User: The target is the bacterial transcriptional repressor NrdR: MKCPFCGSMDTRVLDSRPTLDGTAIRRRRECSSCGKRFTTYERYEEAPVLVVKKDGRREKFDREKIKNGMIKACEKRPVTYEQIEEAVNRICLKLREEGSFEVETKRIGELVMEELKKLDQVAYVRLASVYRDFREVDQFLEIVKELKREKEGEEQ

The starting minibinder is: NEEDEAYVELFDSFAEKLIEALENGDDEEIAKLLSGMNRKMPRRVMKKFRQVTRKMMKDFVDLIR

Folding the sequences together gives this model.
């Protein structure tokens, strides 16, 4: 691995241990050229690197942006930060299972809507009103009817 | 601001009651809720509600659109 201090490729691993949560391998490394020590983390490769926007632009996938958006969607709702973190993890795993280096922003929106539906139905209706650009009160009735049908279908 | 929060609270109360009424099969309550909300959210108020919620969720809207 290249040394971050001097740029030498002559570096070695001194020690490797899993992190306390078990999600990464922490490695102590030493540069033979400058003698400096540094730490690296080996993590599971997360979801796709690029998001394809509706206008065709590509931007870096940012799970924190999804998390912050879900926190705002659940503002003043009885949803814990831990529940949101777990939902974001499920979204990231689902995107990676799909195996694409690129993902459309529409697909991300669909996955987020599905997770919100499980977390808090009011938060789901809030986001649906924005995502579907509701203009009339009767449109709220239709989205709530969809929730009821899906819940009844799952019980069967 | 306080006005924006009032619109969000109105929406949340409506959504909660509507969800509960649909789960209970209470068609009279559904009709009452829709009639009451149409009086409280005429077309110009609904437009303002969309502006407030879009502003509140701006980063998320930008992500998914």
């Amino acid at each position: 691995m290249k040394c971050p201090f001097c740029g030498s490729m002559d570096t070695r691993v001194l020690d490797s241990r899993p992190t306390l949560d078990g999600t990464a391998i922490r490695r102590r490394r030493e540069c033979s050229s400058c003698g400096k020590r540094f730490t690296t983390y080996e993590r599971y490769e997360e979801a796709p690197v690029l998001v394809v926007k509706k206008d065709g632009r590509r931007e870096k996938f940012d799970r924190e942006k999804i998390k912050n958006g879900m926190i705002k969607a659940c503002e003043k709702r009885p949803v814990t930060y831990e529940q949101i973190e777990e939902a974001v993890n499920r979204i990231c795993l689902k995107l990676r299972e799909e195996g694409s280096f690129e993902v459309e922003t529409k697909r991300i929106g669909e996955l987020v809507m599905e997770e919100l539906k499980k977390l808090d139905q009011v938060a789901y209706v809030r986001l649906a009103s924005v995502y579907r650009d509701f203009r009339e009160v009767d449109q709220f009735l239709e989205i709530v009817k969809e929730l009821k049908r899906e819940k009844e279908g799952e019980e069967q | 601001n306080e006005e924006d929060e009032a619109y969000v609270e109105l929406f949340d109360s409506f959504a909660e009651k509507l969800i509960e009424a649909l789960e209970n099969g209470d068609d009279e309550e559904i009709a009452k809720l829709l009639s009451g909300m149409n009086r409280k959210m005429p077309r110009r108020v609904m437009k303002k509600f969309r502006q407030v919620t879009r502003k509140m969720m701006k980063d998320f809207v930008d992500l998914i659109r």

Advisor: Every structure and binding outcome here is predicted, and none is measured.

User: Does the binder mutation E23R reduce its hold on the target?

Advisor: No, the predicted hold is about the same. In binder helix 1, Glu23 forms a salt bridge with target Lys151, whereas arginine puts like charges together. That bridge seems to contribute little, and the starting design remains the reference.

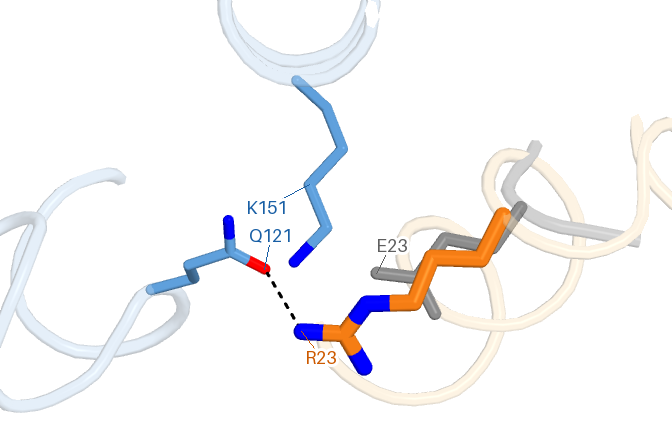
E23R beside target Gln121 and Lys151, with the old side chain gray, the new one orange and target residues blue. In every panel, a dashed line is a polar contact in that particular model; the text follows the consensus of the predictions, so the two can differ.

User: True or false: with E5R, the binder no longer binds as well as the reference.

Advisor: False; it is predicted to bind about as well. Glu5, early in binder helix 1, pairs with target Lys76, and arginine replaces that attraction with neighboring positive charges. This bridge also looks dispensable, and the reference stays.

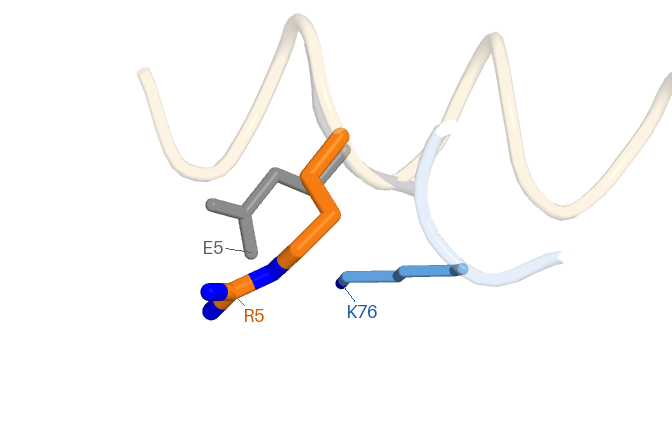
E5R beside target Lys76.

User: Would the T53F variant be preferred for engaging the target?

Advisor: Yes, it is predicted to bind far better. In binder helix 3, Thr53 only grazes target Val130, while phenylalanine rests against target Arg126. The ring probably covers surface that threonine cannot reach. Binder Asp12 also gains a salt bridge to target Arg77. This variant becomes the reference.

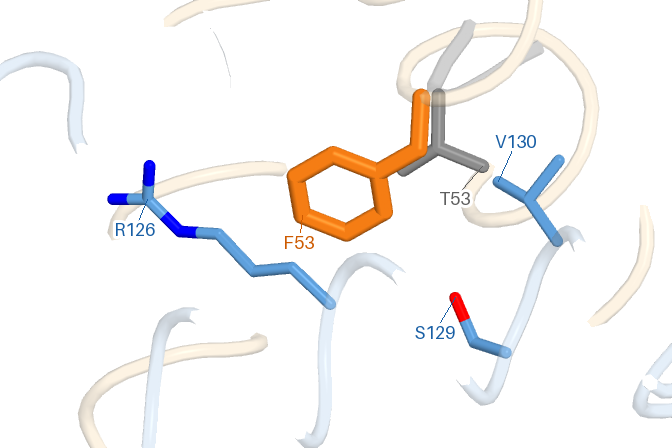
T53F among target Arg126, Ser129 and Val130.

User: Is binding better after F60R, or not?

Advisor: It is not; predicted binding is far worse. Phe60 in binder helix 3 sits against target Val112 and Leu127. The arginine variant cannot be placed reliably, so its contacts are unknown, but burying a charge in that nonpolar patch is likely costly.

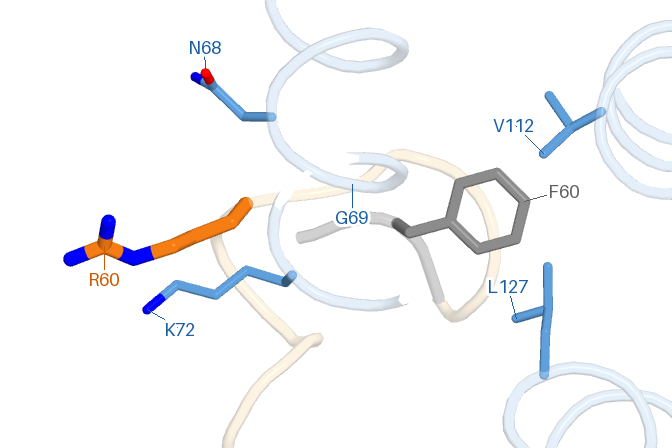
F60R overlaid on the reference pose, with target Asn68, Gly69, Lys72, Val112 and Leu127.

User: Is F14Y a gain-of-affinity mutation?

Advisor: No, computed affinity is essentially unchanged. Phe14 in binder helix 1 meets target Phe140, while tyrosine finds no consistent partner. The aromatic contact appears unnecessary, and the mutation is not kept.

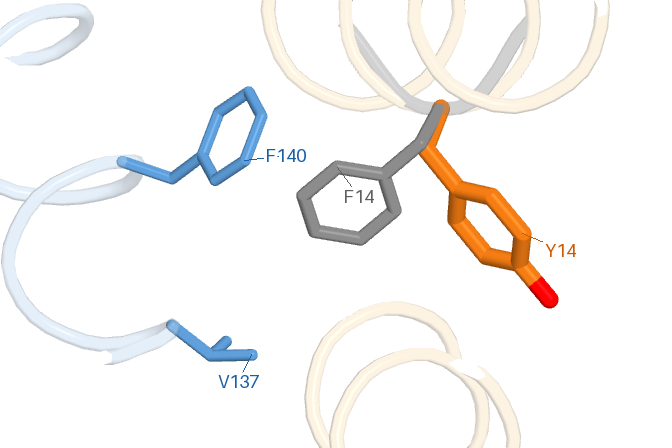
F14Y near target Val137 and Phe140.

User: Do E16P and L22G together loosen the binder's hold?

Advisor: Yes, the modelled hold is reduced. Both lie in binder helix 1. Proline keeps Glu16's contact with target Val122 but loses its salt bridge to target Arg77. Glycine gives up most of Leu22's contact with target Val144 and Lys148. Both replacements also tend to destabilize helices, and this step cannot separate their effects.

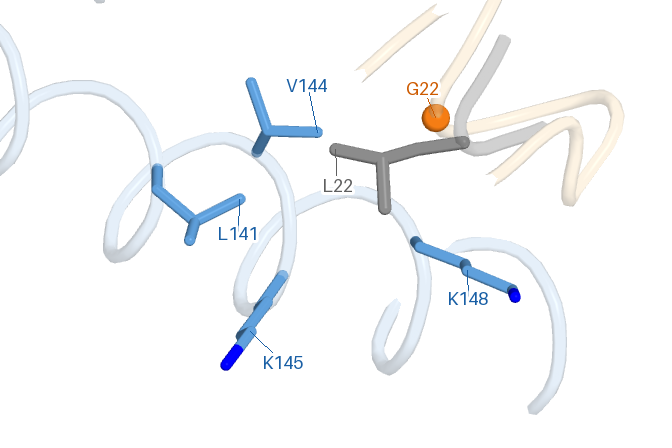
L22G facing target Leu141, Val144, Lys145 and Lys148.

User: True or false: with D12V, binding falls short of the reference.

Advisor: True, it is expected to bind far less well. Asp12 in binder helix 1 bridges target Arg77 and Arg126 and lies against target Val122. Valine only brushes this site and cannot pair with either arginine, which suggests that the negative charge matters.

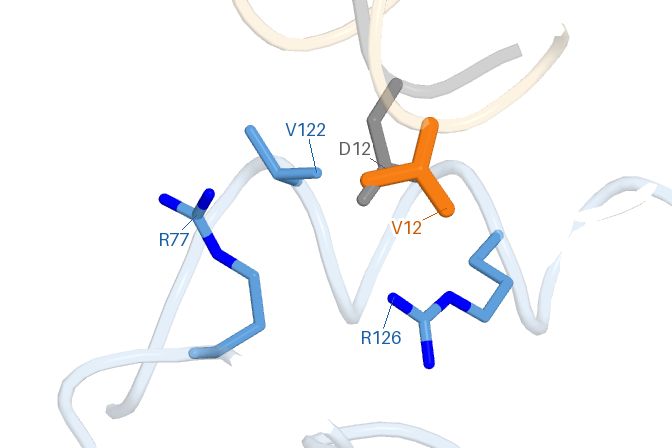
D12V among target Arg77, Val122 and Arg126.

User: Would R43Q be preferred over the reference?

Advisor: No, neither is predicted to bind better. Arg43 in binder helix 3 forms a salt bridge with target Glu136, while glutamine hardly reaches it or neighboring Arg135. The pairing seems optional, and the reference stands.

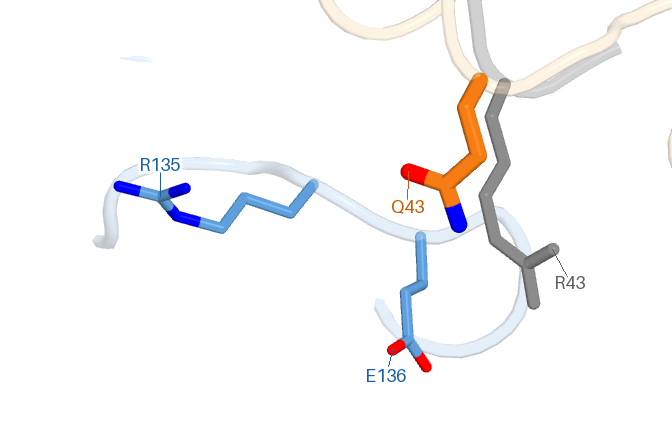
R43Q beside target Arg135 and Glu136.

User: Is binding better after F14Q, or not?

Advisor: Better, according to the prediction. Glutamine in binder helix 1 retains little of Phe14's contact with target Phe140, so local contacts do not explain the gain. Elsewhere, binder Met41, Val61 and Ile64 pick up target Val137, Val130 and Gly109, respectively, perhaps through a subtle resettling. F14Q joins T53F in the reference.

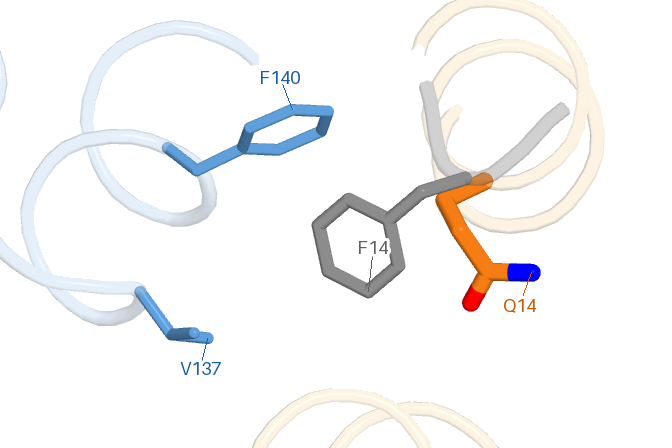
F14Q near target Val137 and Phe140.

User: Does combining F11D and L63V bring a gain in affinity?

Advisor: No, predicted affinity drops sharply. Phe11 in binder helix 1 nestles among target Val125, Arg126, Ser129 and Phe140, where aspartate makes no lasting contact. In binder helix 3, valine keeps Leu63's contact with target Lys65 but loses target Ile66 and a backbone hydrogen bond to target Lys53. The whole binder shifts, and lost packing at either position could be responsible.

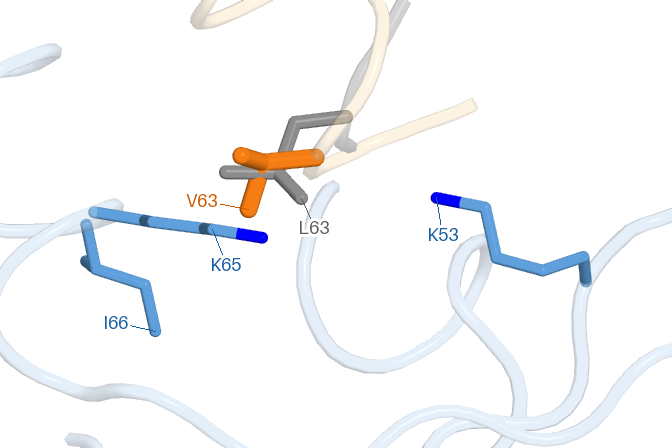
L63V beside target Lys53, Lys65 and Ile66.

User: Does N38R weaken the hold on the target?

Advisor: No, the computed hold is much the same. Asn38 in binder helix 2 skims target Val137, and arginine reaches target Asp138 to form a salt bridge. Meanwhile, binder Leu63 loses its backbone hydrogen bond to target Lys53. The mutation is not carried forward.

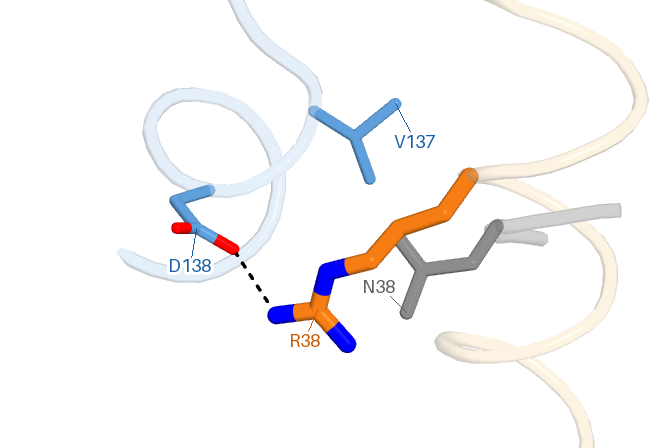
N38R near target Val137 and Asp138.

User: True or false: with E16R and F53S, the binder no longer matches the reference.

Advisor: True, predicted binding is far weaker. Arginine in binder helix 1 still touches target Val122 but forfeits the salt bridge to target Arg77. Serine in binder helix 3 loses the ring's packing against target Arg126. That fits the earlier benefit of binder Phe53, though the charge reversal may contribute too.

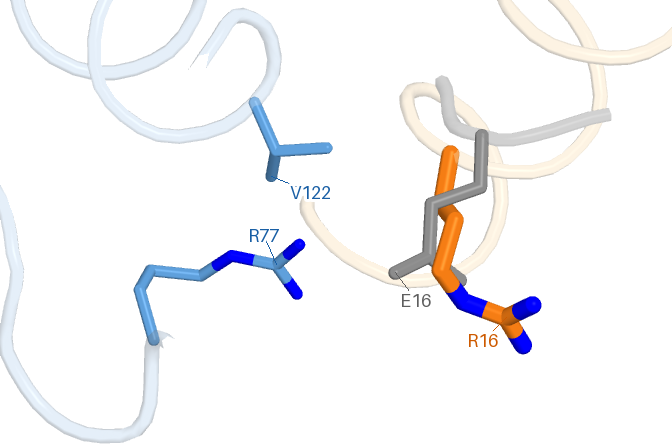
E16R beside target Arg77 and Val122.

User: Would the D62S variant be preferred for engaging the target?

Advisor: No, the reference is predicted to bind far better. Asp62, late in binder helix 3, lightly touches target Lys53. Serine makes a backbone hydrogen bond to that lysine, but binder Leu63 loses its own. Losing a negative charge near the lysine may hurt, although the contacts do not explain so large a drop.

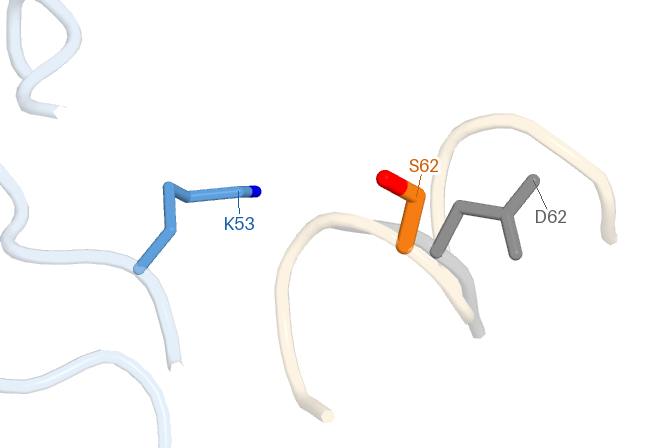
D62S beside target Lys53.

User: Is binding better after L22V and F60L, or not?

Advisor: Yes, modelled binding is better. In binder helix 1, valine preserves Leu22's contacts with target Val144 and Lys145 and its backbone hydrogen bond to target Lys148, and adds packing against Lys148. In binder helix 3, leucine keeps target Gly69 and Val112 while exchanging target Met70 and Leu127 for Ile66. Smaller nonpolar side chains may fit more comfortably, but neither mutation can be credited alone. Both enter the reference.

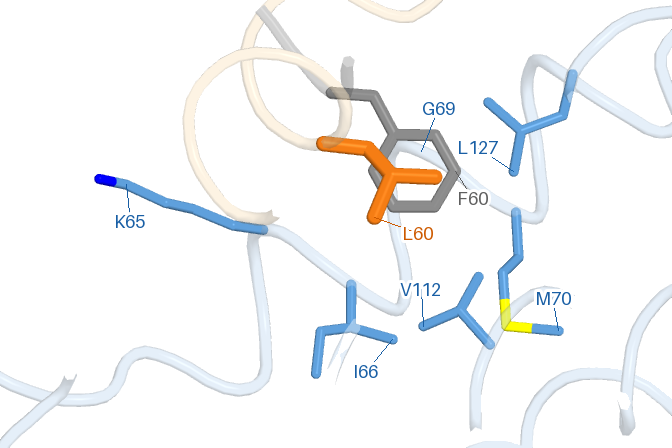
F60L among target Lys65, Ile66, Gly69, Met70, Val112 and Leu127.

User: Is M37I with M56S a gain-of-affinity combination?

Advisor: No, it greatly reduces predicted affinity. Isoleucine in binder helix 2 touches target Val137 and Phe140, as Met37 does. In binder helix 3, Met56 grazes target Lys72, Glu75 and Arg126, and serine grazes only Lys72. Binder Asp12 also loses its bridge to target Arg77, which may matter, but these modest changes leave the cause unclear.

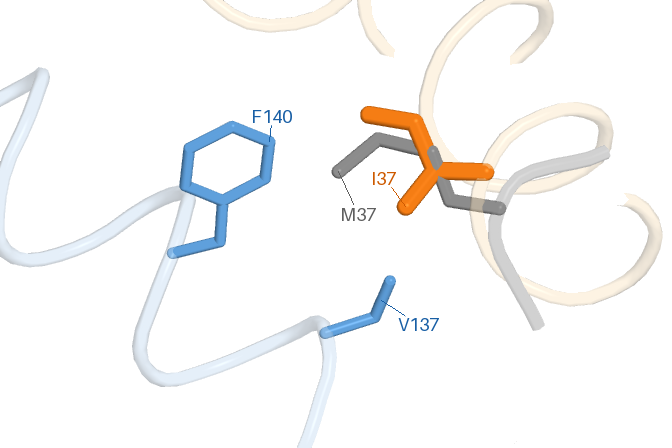
M37I facing target Val137 and Phe140.

User: Does N38R reduce the hold of the current reference?

Advisor: No, the predicted hold is again about the same. Where asparagine in binder helix 2 scarcely meets target Val137, arginine leans on it and pairs with target Asp138. Extra contacts need not improve a design, and the reference stays.

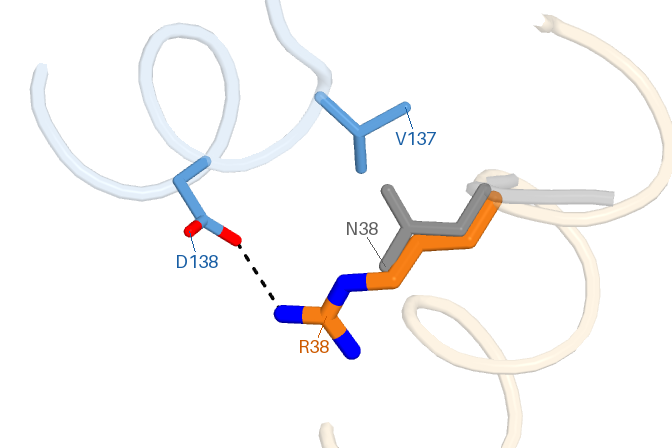
N38R beside target Val137 and Asp138.

User: True or false: with N38L and M57I, the binder binds less well than the reference.

Advisor: True, it is predicted to bind less well. Leucine in binder helix 2 makes fuller contact with target Val137 than asparagine does. Isoleucine in binder helix 3 keeps Met57's target partners, Lys72, Ala73 and Leu127, but nearby binder Arg54 and Asp59 lose contact with target Val130 and Lys65, respectively. The branched isoleucine might disturb this helix's seating, though the step does not isolate it.

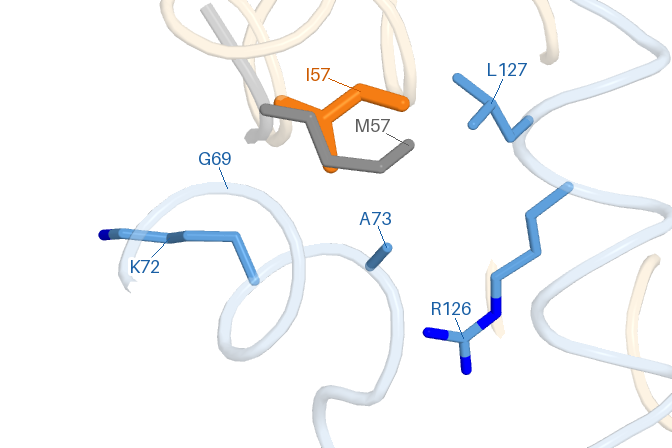
M57I among target Gly69, Lys72, Ala73, Arg126 and Leu127.

User: Which design ranks best overall?

Advisor: The variant carrying F14Q, L22V, T53F and F60L ranks best, with a confidently modelled interface and far better predicted binding than the start: NEEDEAYVELFDSQAEKLIEAVENGDDEEIAKLLSGMNRKMPRRVMKKFRQVFRKMMKDLVDLIR

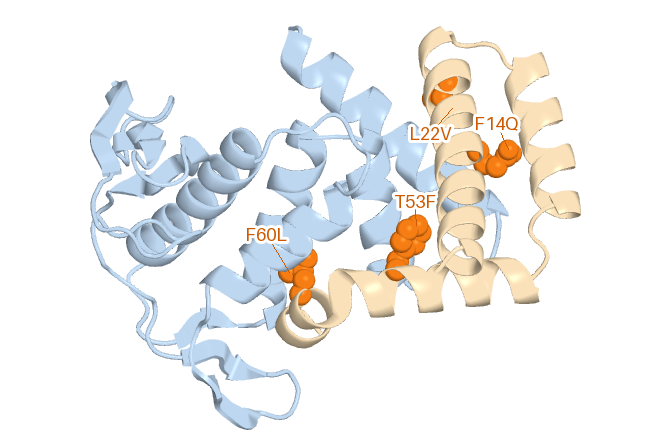
The final complex, with the target pale blue, the binder pale orange and side chains differing from the start as orange spheres.

User: What does this target want from a binder?

Advisor: The predictions favor nonpolar packing from binder helices 1 and 3, supported by well-placed negative charge. Single mutations give the clearest support to four binder positions: acidic Asp12 between target Arg77 and Arg126, aromatic Phe53 against target Arg126, Asp62 near target Lys53, and a hydrophobic residue at 60 facing target Val112. At binder position 14, glutamine ranks above both aromatics tried.

Paired mutations suggest, less firmly, keeping binder Phe11, Glu16, Met37, Met56, Met57 and Leu63, and combining Val22 with Leu60. Salt bridges from binder positions 5, 23, 38 and 43 make little predicted difference.

The predictions disfavor arginine at binder position 60, valine at 12 and serine at 62, and probably also proline or glycine within helix 1 and small polar replacements for the rings at 11 and 53.